Interviewer: What is the target?

Designer: It is a cyclic nucleotide-binding domain-containing protein from Rhodospirillales, possibly just one domain of it.

Interviewer: And the site? Here are the sequences, with a 79-residue minibinder as our starting point.

Target: MDPDALRTIVGCCANAVYHPGDYIFREGEAADNFYLIRHGLVALEIHVPQGPPIVVETLEAGDIFGWSWLIPPYRWTSDARASEQVRLLKLDGACLRGKMESDRSLGYEIYKRFVPIMARRLASTRMRIVELATEPAVTPRHKG

Starting binder: SDAEFNAFLEALKRMPVAELRRELRRGDVDDVPVVFVEDGRLVVADEDDDEDLSEEERLRRLLRNTLHALRYFFNRMAQ

Predicted structure:
């Protein structure tokens, strides 16, 4: 990553800490940020009206999540919950979108990196759907 | 490049406090642990023993550590 791009991105950063059980964001809320996991575990969840949330994926230190800030209407399409104490770098999407509009090279570097993330999450969600659709009432127990 | 990144890190040593604050977004970033890369993984270090640092030195370290973390994440995304 170009050091000048990293310097620009720093200007949109803040640190955040969440405690076990805290929601980092909820489906339908404005998607104004994305997140880099420095420490801890984050569960991406789909809530259901009459049961525990369905965990689509568990993310760990080194993972990045939250791409809805790039896609109109800029609203979250899932919940994100801290499974244990989580320390994040929180990136202000409105801040970064503004810089990306005035610097096309920065915009290219950001989109280039987010496309694979979205593809992996789509693949993970599709696998989760297959697991649920073929599960004869056996609770998933795998740890990856 | 690594050379350009290291040149910026060297420039941080002389950056005035007002400029350090502009480089960092406002936020409650009181306890930012040092982040290292060891064996290709993020390792978090707690640095409670650095409570005697001046505000200026804390801001420089925060900016440096944030830059290292961002470089790690964005390079990892490119793989």

Designer: The site spans the target's N-terminal helix, neighbouring strands and a later helix, mixing hydrophobic side chains with arginines. All structures and binding outcomes here are predictions, with no measured affinities behind them. Each new design is compared with the working design, the best so far, and replacements are always in the binder.

Interviewer: What comes of Arg26Leu/Val44Tyr/Leu62Val? Arg26 has no steady contact, Val44 grazes target Arg38, His39 and Arg87, and Leu62 grazes target Asn15.

Designer: Predicted binding is essentially unchanged, so we keep the starting design. Leu26 brushes target Val10 and Cys13, Tyr44 finds no steady partner, and Val62 stays by target Asn15. These contacts are probably too marginal to matter.

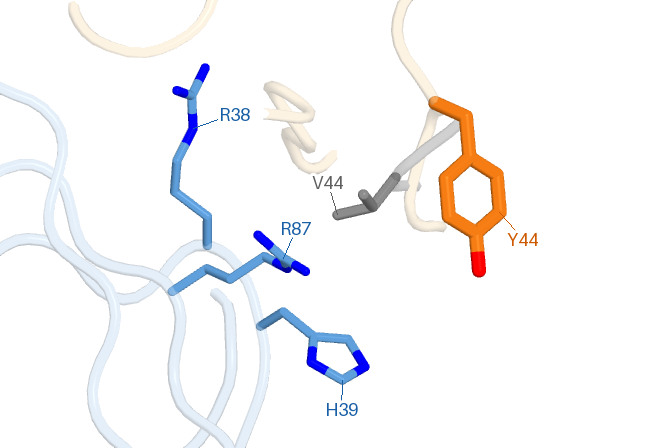
Val44Tyr is shown near target Arg38, His39 and Arg87, with the old side chain gray, the new one orange and target residues blue. Dashes in these pictures mark polar contacts in a single prediction; only those that persist from model to model count as bonds in the text.

Interviewer: Met77 rests against target Ile64, Arg113, Phe114 and Ile117. What does Met77Ala do?

Designer: It leaves predicted binding about level and is not adopted. Alanine keeps only target Arg113, which binder Ala78 now also packs against. Despite its reach, the methionine seems dispensable.

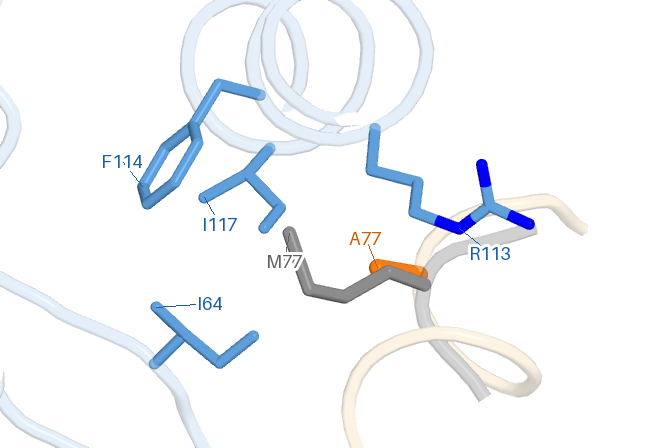
Met77Ala is shown with target Ile64, Arg113, Phe114 and Ile117.

Interviewer: Take Ala69Leu/Leu70Phe/Phe74Tyr. Ala69 skims target Leu89, and Leu70 lies on target Ile9, Val10, Cys13 and Leu89. Phe74 meets target Met1, Ile9, Phe34, Ile110 and Arg113, with a backbone hydrogen bond to that arginine.

Designer: This is predicted to diminish binding sharply, and no reliable binding arrangement emerges. Every side chain grows, which may overfill a snug hydrophobic patch, though none can be blamed individually.

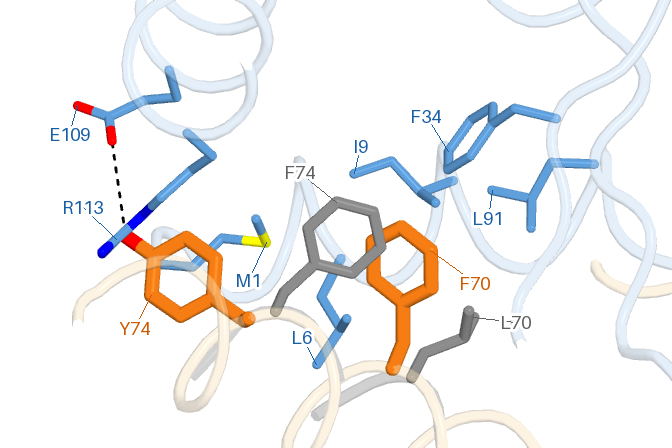
Phe74Tyr and Leu70Phe appear with target residues including Ile9, Phe34 and Arg113.

Interviewer: And Ala78Lys, where the alanine only brushes target Arg113?

Designer: The lysine is predicted to diminish binding, leaving the binder's placement uncertain. A positive charge beside that arginine could be repelled.

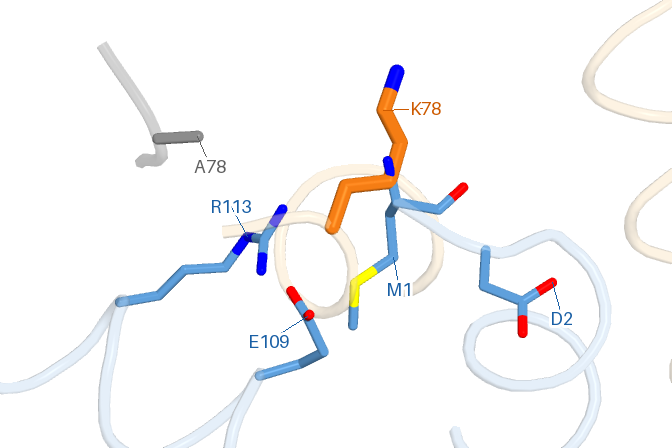
Ala78Lys, laid onto the earlier pose, is shown near target Met1, Asp2, Glu109 and Arg113.

Interviewer: How about Phe5Ser/Pro33Trp/Leu70Val? Phe5 covers target Pro3 and Leu6, Pro33's backbone hydrogen-bonds to target Arg38, and Leu70 fills the patch around target Ile9 and Val10.

Designer: Predicted binding diminishes, without a trustworthy model of the complex. Serine and valine offer less hydrophobic surface, and losing proline may loosen the loop, but these effects cannot be separated.

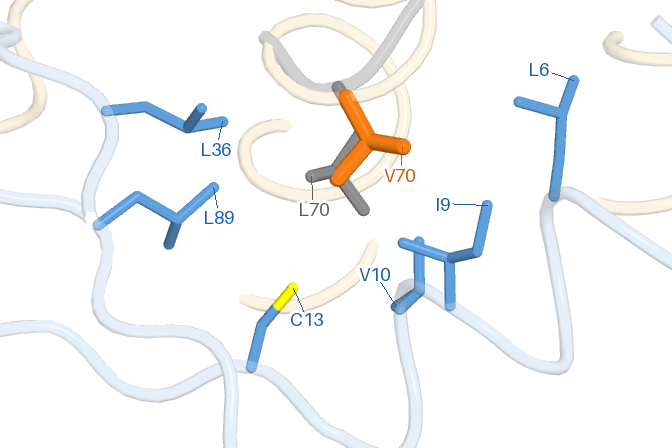
Leu70Val is shown among target Leu6, Ile9, Val10, Cys13, Leu36 and Leu89.

Interviewer: Leu67, in the binder's third helix, sits against target Leu6 and Val10. What happens with Leu67Gly?

Designer: It is predicted to diminish binding severely, and the binder has no clear position. Glycine removes the hydrophobic side chain and favors helices poorly, so both packing and helix stability probably suffer.

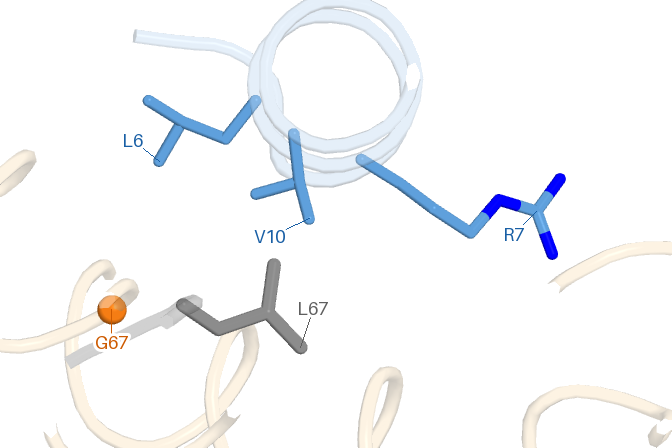
Leu67Gly is shown opposite target Leu6, Arg7 and Val10.

Interviewer: What about Val35Arg, in the first strand, where valine leans on target Arg38?

Designer: Binding is predicted to diminish greatly, with no convincing docked structure. A compact nonpolar group can lie along an arginine's carbon chain, whereas a second arginine likely brings crowding and repulsion.

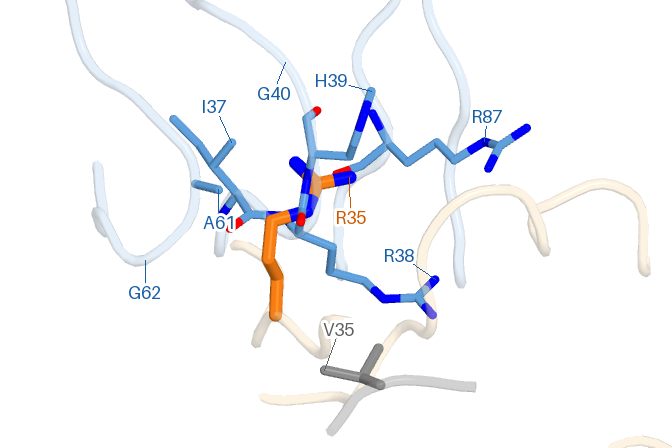
Val35Arg, laid onto the earlier pose, appears near target residues including Arg38, His39 and Arg87.

Interviewer: Phe73 contacts target Leu36, Ile37, Gly62 and Ile64. How does Phe73His fare?

Designer: It is predicted to boost binding and becomes the working design. Histidine keeps target Leu36, Gly62 and Ile64, gives up Ile37, and hydrogen-bonds to the Gly62 backbone. A small polar ring plausibly suits this spot, where hydrophobic side chains border exposed backbone.

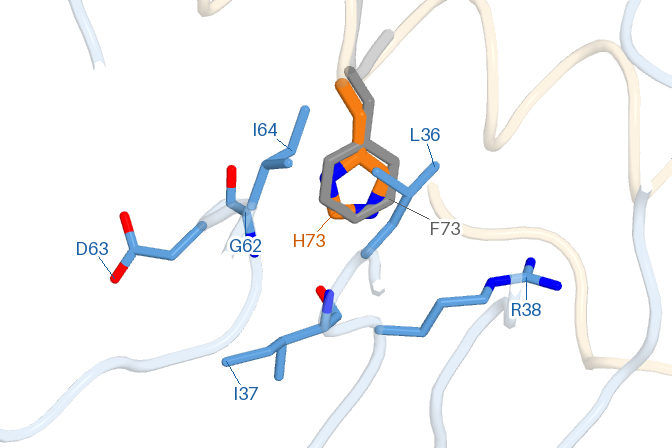
Phe73His is shown with target Leu36, Ile37, Arg38, Gly62, Asp63 and Ile64.

Interviewer: What does Leu63Ala do to that design? The leucine presses on target Val10.

Designer: The shorter side chain is predicted to diminish binding. Alanine makes no steady contact, suggesting that this position needs enough length to reach the target's helix.

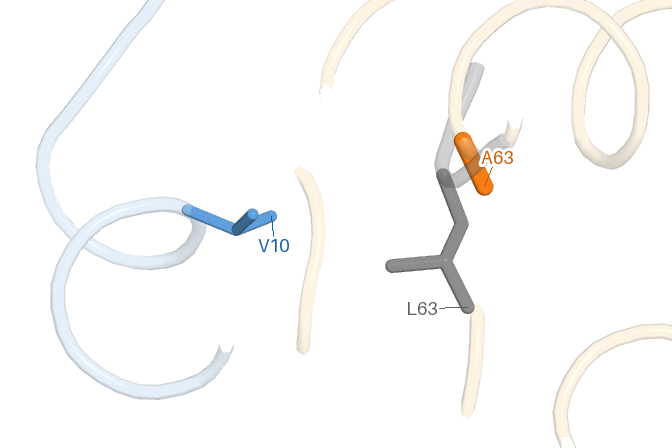
Leu63Ala is shown beside target Val10.

Interviewer: Consider Asp28Trp/Met77Gln/Ala78Arg. Asp28 touches target Ala16 and hydrogen-bonds to the backbone of target Asn15 and Val17. Met77 contacts target Ile64, Arg113 and Ile117, and Ala78 grazes that arginine.

Designer: Together they are predicted to diminish binding heavily, and the complex cannot be modelled with confidence. Losing the aspartate's hydrogen bonding could contribute, as could another positive charge at binder position 78.

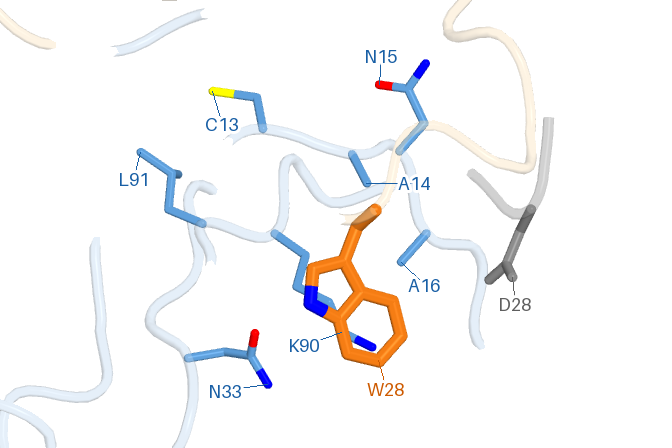
Asp28Trp, laid onto the earlier pose, appears near target residues including Ala14, Asn15 and Ala16.

Interviewer: Gly27, in a loop, makes only glancing contact with target Ala14 and Asn15. What of Gly27Phe?

Designer: That is predicted to boost binding substantially, and it joins His73 in the working design. The ring spreads over target Cys13, Ala14, Asn15 and Leu89, apparently covering strand surface that glycine leaves bare. Binder Arg26 also gains a hydrogen bond to the backbone of target Gly11, while binder Arg25 loses one.

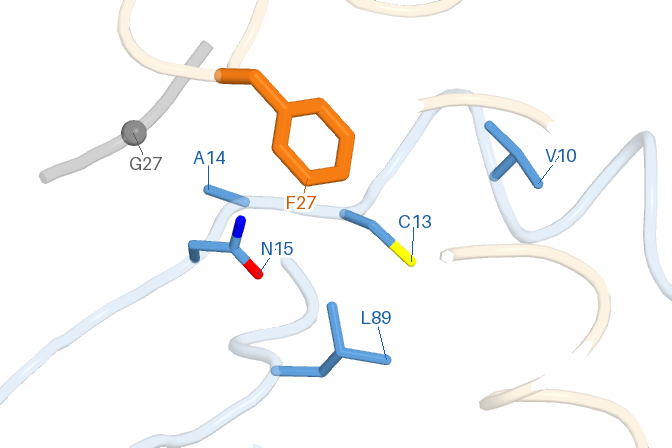
Gly27Phe is shown with target Val10, Cys13, Ala14, Asn15 and Leu89.

Interviewer: Now Phe8Glu/Arg64Ala/His73Tyr. Phe8 lies across target Pro3, Asp4 and Arg7, binder Arg64 has no steady partner, and His73 has its packing and its bond to target Gly62.

Designer: The set is predicted to diminish binding markedly. Neither Glu8 nor Ala64 holds a contact. Tyr73 loses target Ile64 and hydrogen-bonds to the backbone of target Ile37 instead of Gly62. Lost aromatic packing at binder position 8 is one possible cause.

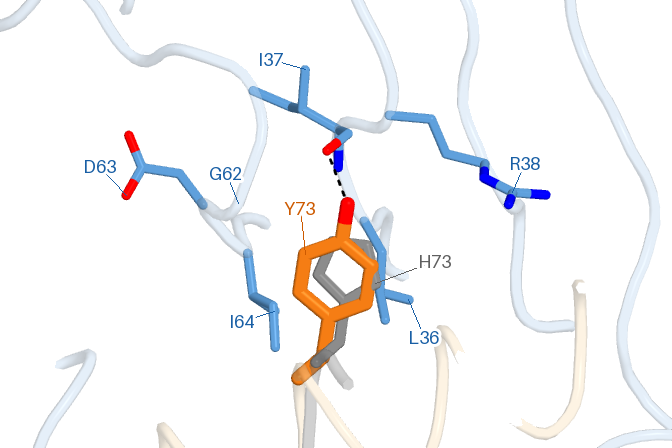
His73Tyr is shown with target residues including Leu36, Ile37, Gly62 and Ile64.

Interviewer: And Arg26Gln/Val35Ile/Phe74Asn? Besides bonding to target Gly11, Arg26 touches target Cys12, Cys13 and Cys95 and salt-bridges to Asp92. Val35 has packing and a backbone hydrogen bond with target Arg38, and Phe74 occupies its hydrophobic pocket.

Designer: Predicted binding diminishes steeply, and no dependable pose appears. I suspect the small, polar asparagine replacing a large hydrophobic ring, but it is not tested alone.

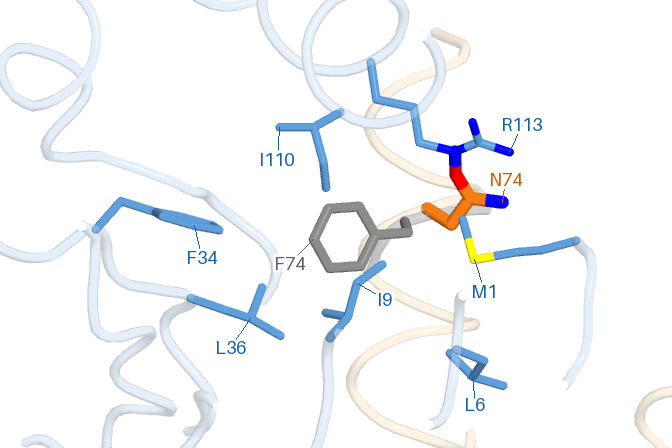
Phe74Asn is shown among target residues including Ile9, Phe34, Ile110 and Arg113.

Interviewer: What about Phe8Glu/Glu38Arg/His73Tyr? Phe8 and His73 start with those same contacts, and binder Glu38 has no steady one.

Designer: This combination is predicted to diminish binding. Glu8 touches target Pro3 but sits near the like-charged Asp4, and the new arginine finds no partner. Tyr73 packs broadly and bonds to the backbone of target Ile37 and Arg38, so extra hydrogen bonds are apparently no guarantee. Since Glu8 and Tyr73 always come together, either could be responsible.

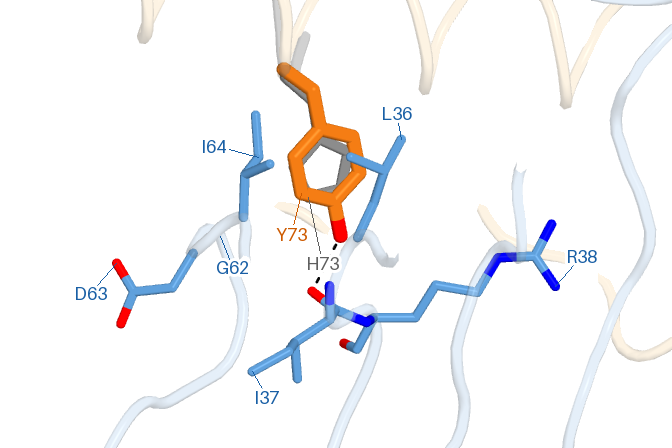
His73Tyr appears with target residues including Ile37, Arg38, Gly62 and Ile64.

Interviewer: Asp31 sits in a loop, against target Asn15. How does Asp31Lys do?

Designer: The charge reversal is predicted to diminish binding. Lysine makes no steady contact, perhaps because a carboxylate is a better partner for the asparagine's amide.

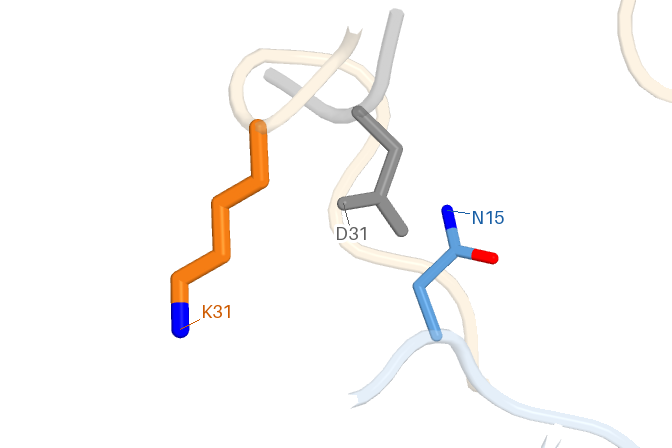
Asp31Lys is shown beside target Asn15.

Interviewer: And Leu24Ile, in the second helix, where leucine just reaches target Val10?

Designer: It is predicted to diminish binding considerably. Isoleucine grazes the same valine, so its own contacts do not explain this. Binder Phe8 loses target Asp4 and binder Leu12 loses target Arg7, hinting that the earlier branching disturbs how the binder's helices sit.

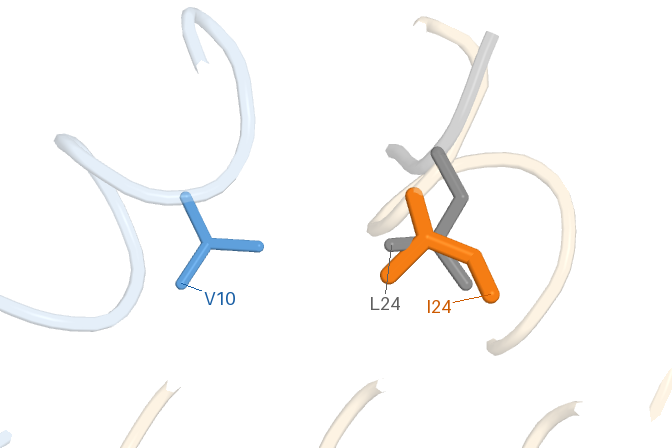
Leu24Ile is shown beside target Val10.

Interviewer: Take Arg25Lys/Arg26Ser/Arg71Ile. Arg25 skims target Gly11, Arg26 bonds to target Gly11 and Asp92, and Arg71 rests on target Leu6.

Designer: These are predicted to diminish binding strongly, with the docking left unresolved. Serine cannot span the arginine's contacts and isoleucine may fit the helix poorly, but the cause remains open.

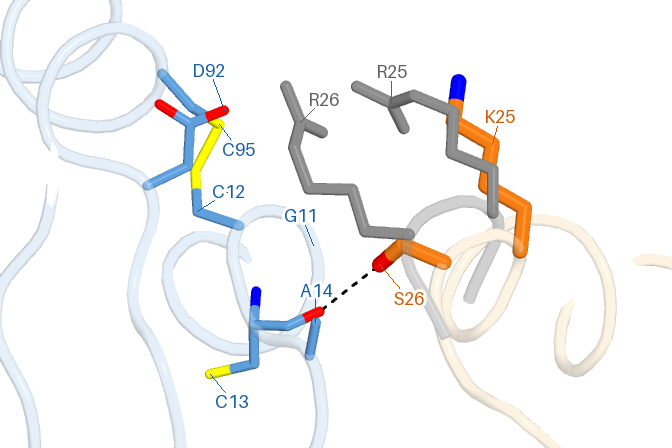
Arg26Ser and Arg25Lys appear with target residues including Gly11, Cys13 and Asp92.

Interviewer: How about Phe8Leu/Leu67Phe/Ala69Gly? Phe8 covers target Pro3, Asp4 and Arg7, Leu67 meets target Leu6 and Val10, and Ala69 brushes target Arg38 and Leu89.

Designer: Binding is predicted to diminish by a wide margin. Leu8 keeps only target Pro3, Phe67 adds target Arg7, and Gly69 grazes only target Arg38. Reduced cover at binder position 8, crowding at 67 or a glycine-weakened helix could each contribute.

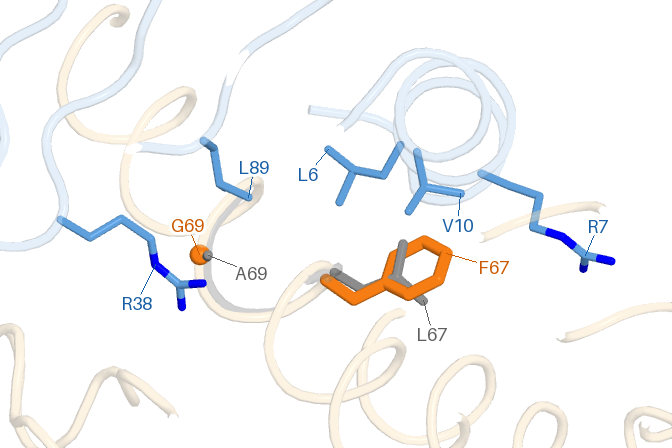
Leu67Phe and Ala69Gly are shown with target Leu6, Arg7, Val10, Arg38 and Leu89.

Interviewer: And Arg26His/Asp31Glu/Ala78Leu? Arg26 has its bonds to target Gly11 and Asp92, Asp31 touches target Asn15, and Ala78 grazes target Arg113.

Designer: The trio is predicted to boost binding and is carried forward. Glu31 hydrogen-bonds to target Asn15, Leu78 lies along target Lys112 and Arg113, and binder Arg76 gains a salt bridge to target Asp63. His26 only brushes the target, giving up the Asp92 bridge, and Phe27 loses target Leu89. The longer acid and the uncharged leucine may outweigh those losses, though no replacement can take the credit alone.

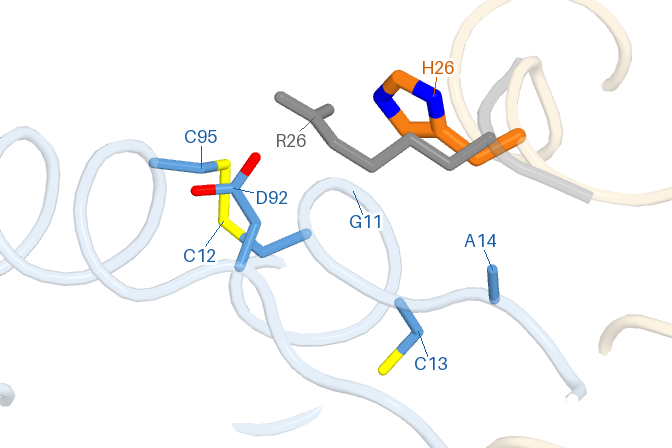
Arg26His is shown with target Gly11, Cys12, Cys13, Ala14, Asp92 and Cys95.

Interviewer: Which design is best overall?

Designer: That one, carrying Arg26His/Gly27Phe/Asp31Glu/Phe73His/Ala78Leu. It is predicted to boost binding greatly over the start, and its interface is modelled with confidence.

Final binder: SDAEFNAFLEALKRMPVAELRRELRHFDVDEVPVVFVEDGRLVVADEDDDEDLSEEERLRRLLRNTLHALRYHFNRMLQ

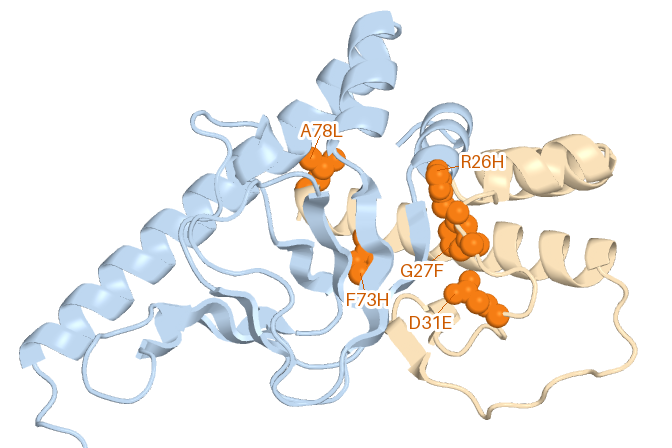
The final complex shows the target in pale blue and the binder in pale orange, with side chains that differ from the start as orange spheres.

Interviewer: So what does this target want from a binder?

Designer: The predictions favor a hydrophobic face on the binder's third helix. Leu63 and Leu67 cover target Val10 and Leu6, while Leu70 and Phe74 sit around target Ile9, although those two are only changed in combinations. They also favor histidine at binder position 73, by the target's Gly62 backbone, and an aromatic ring at 27, over target Cys13 to Asn15.

Around that core, they favor an acid at binder position 31 facing target Asn15, a compact nonpolar residue at 35 against target Arg38, and leucine rather than isoleucine at 24. More tentatively, they favor phenylalanine at 8 and leucine at 78. Met77 and the salt bridge from Arg26 appear optional. What they disfavor is shortening the leucines that meet the target's first helix, or placing positive charge at binder positions 31, 35 and 78.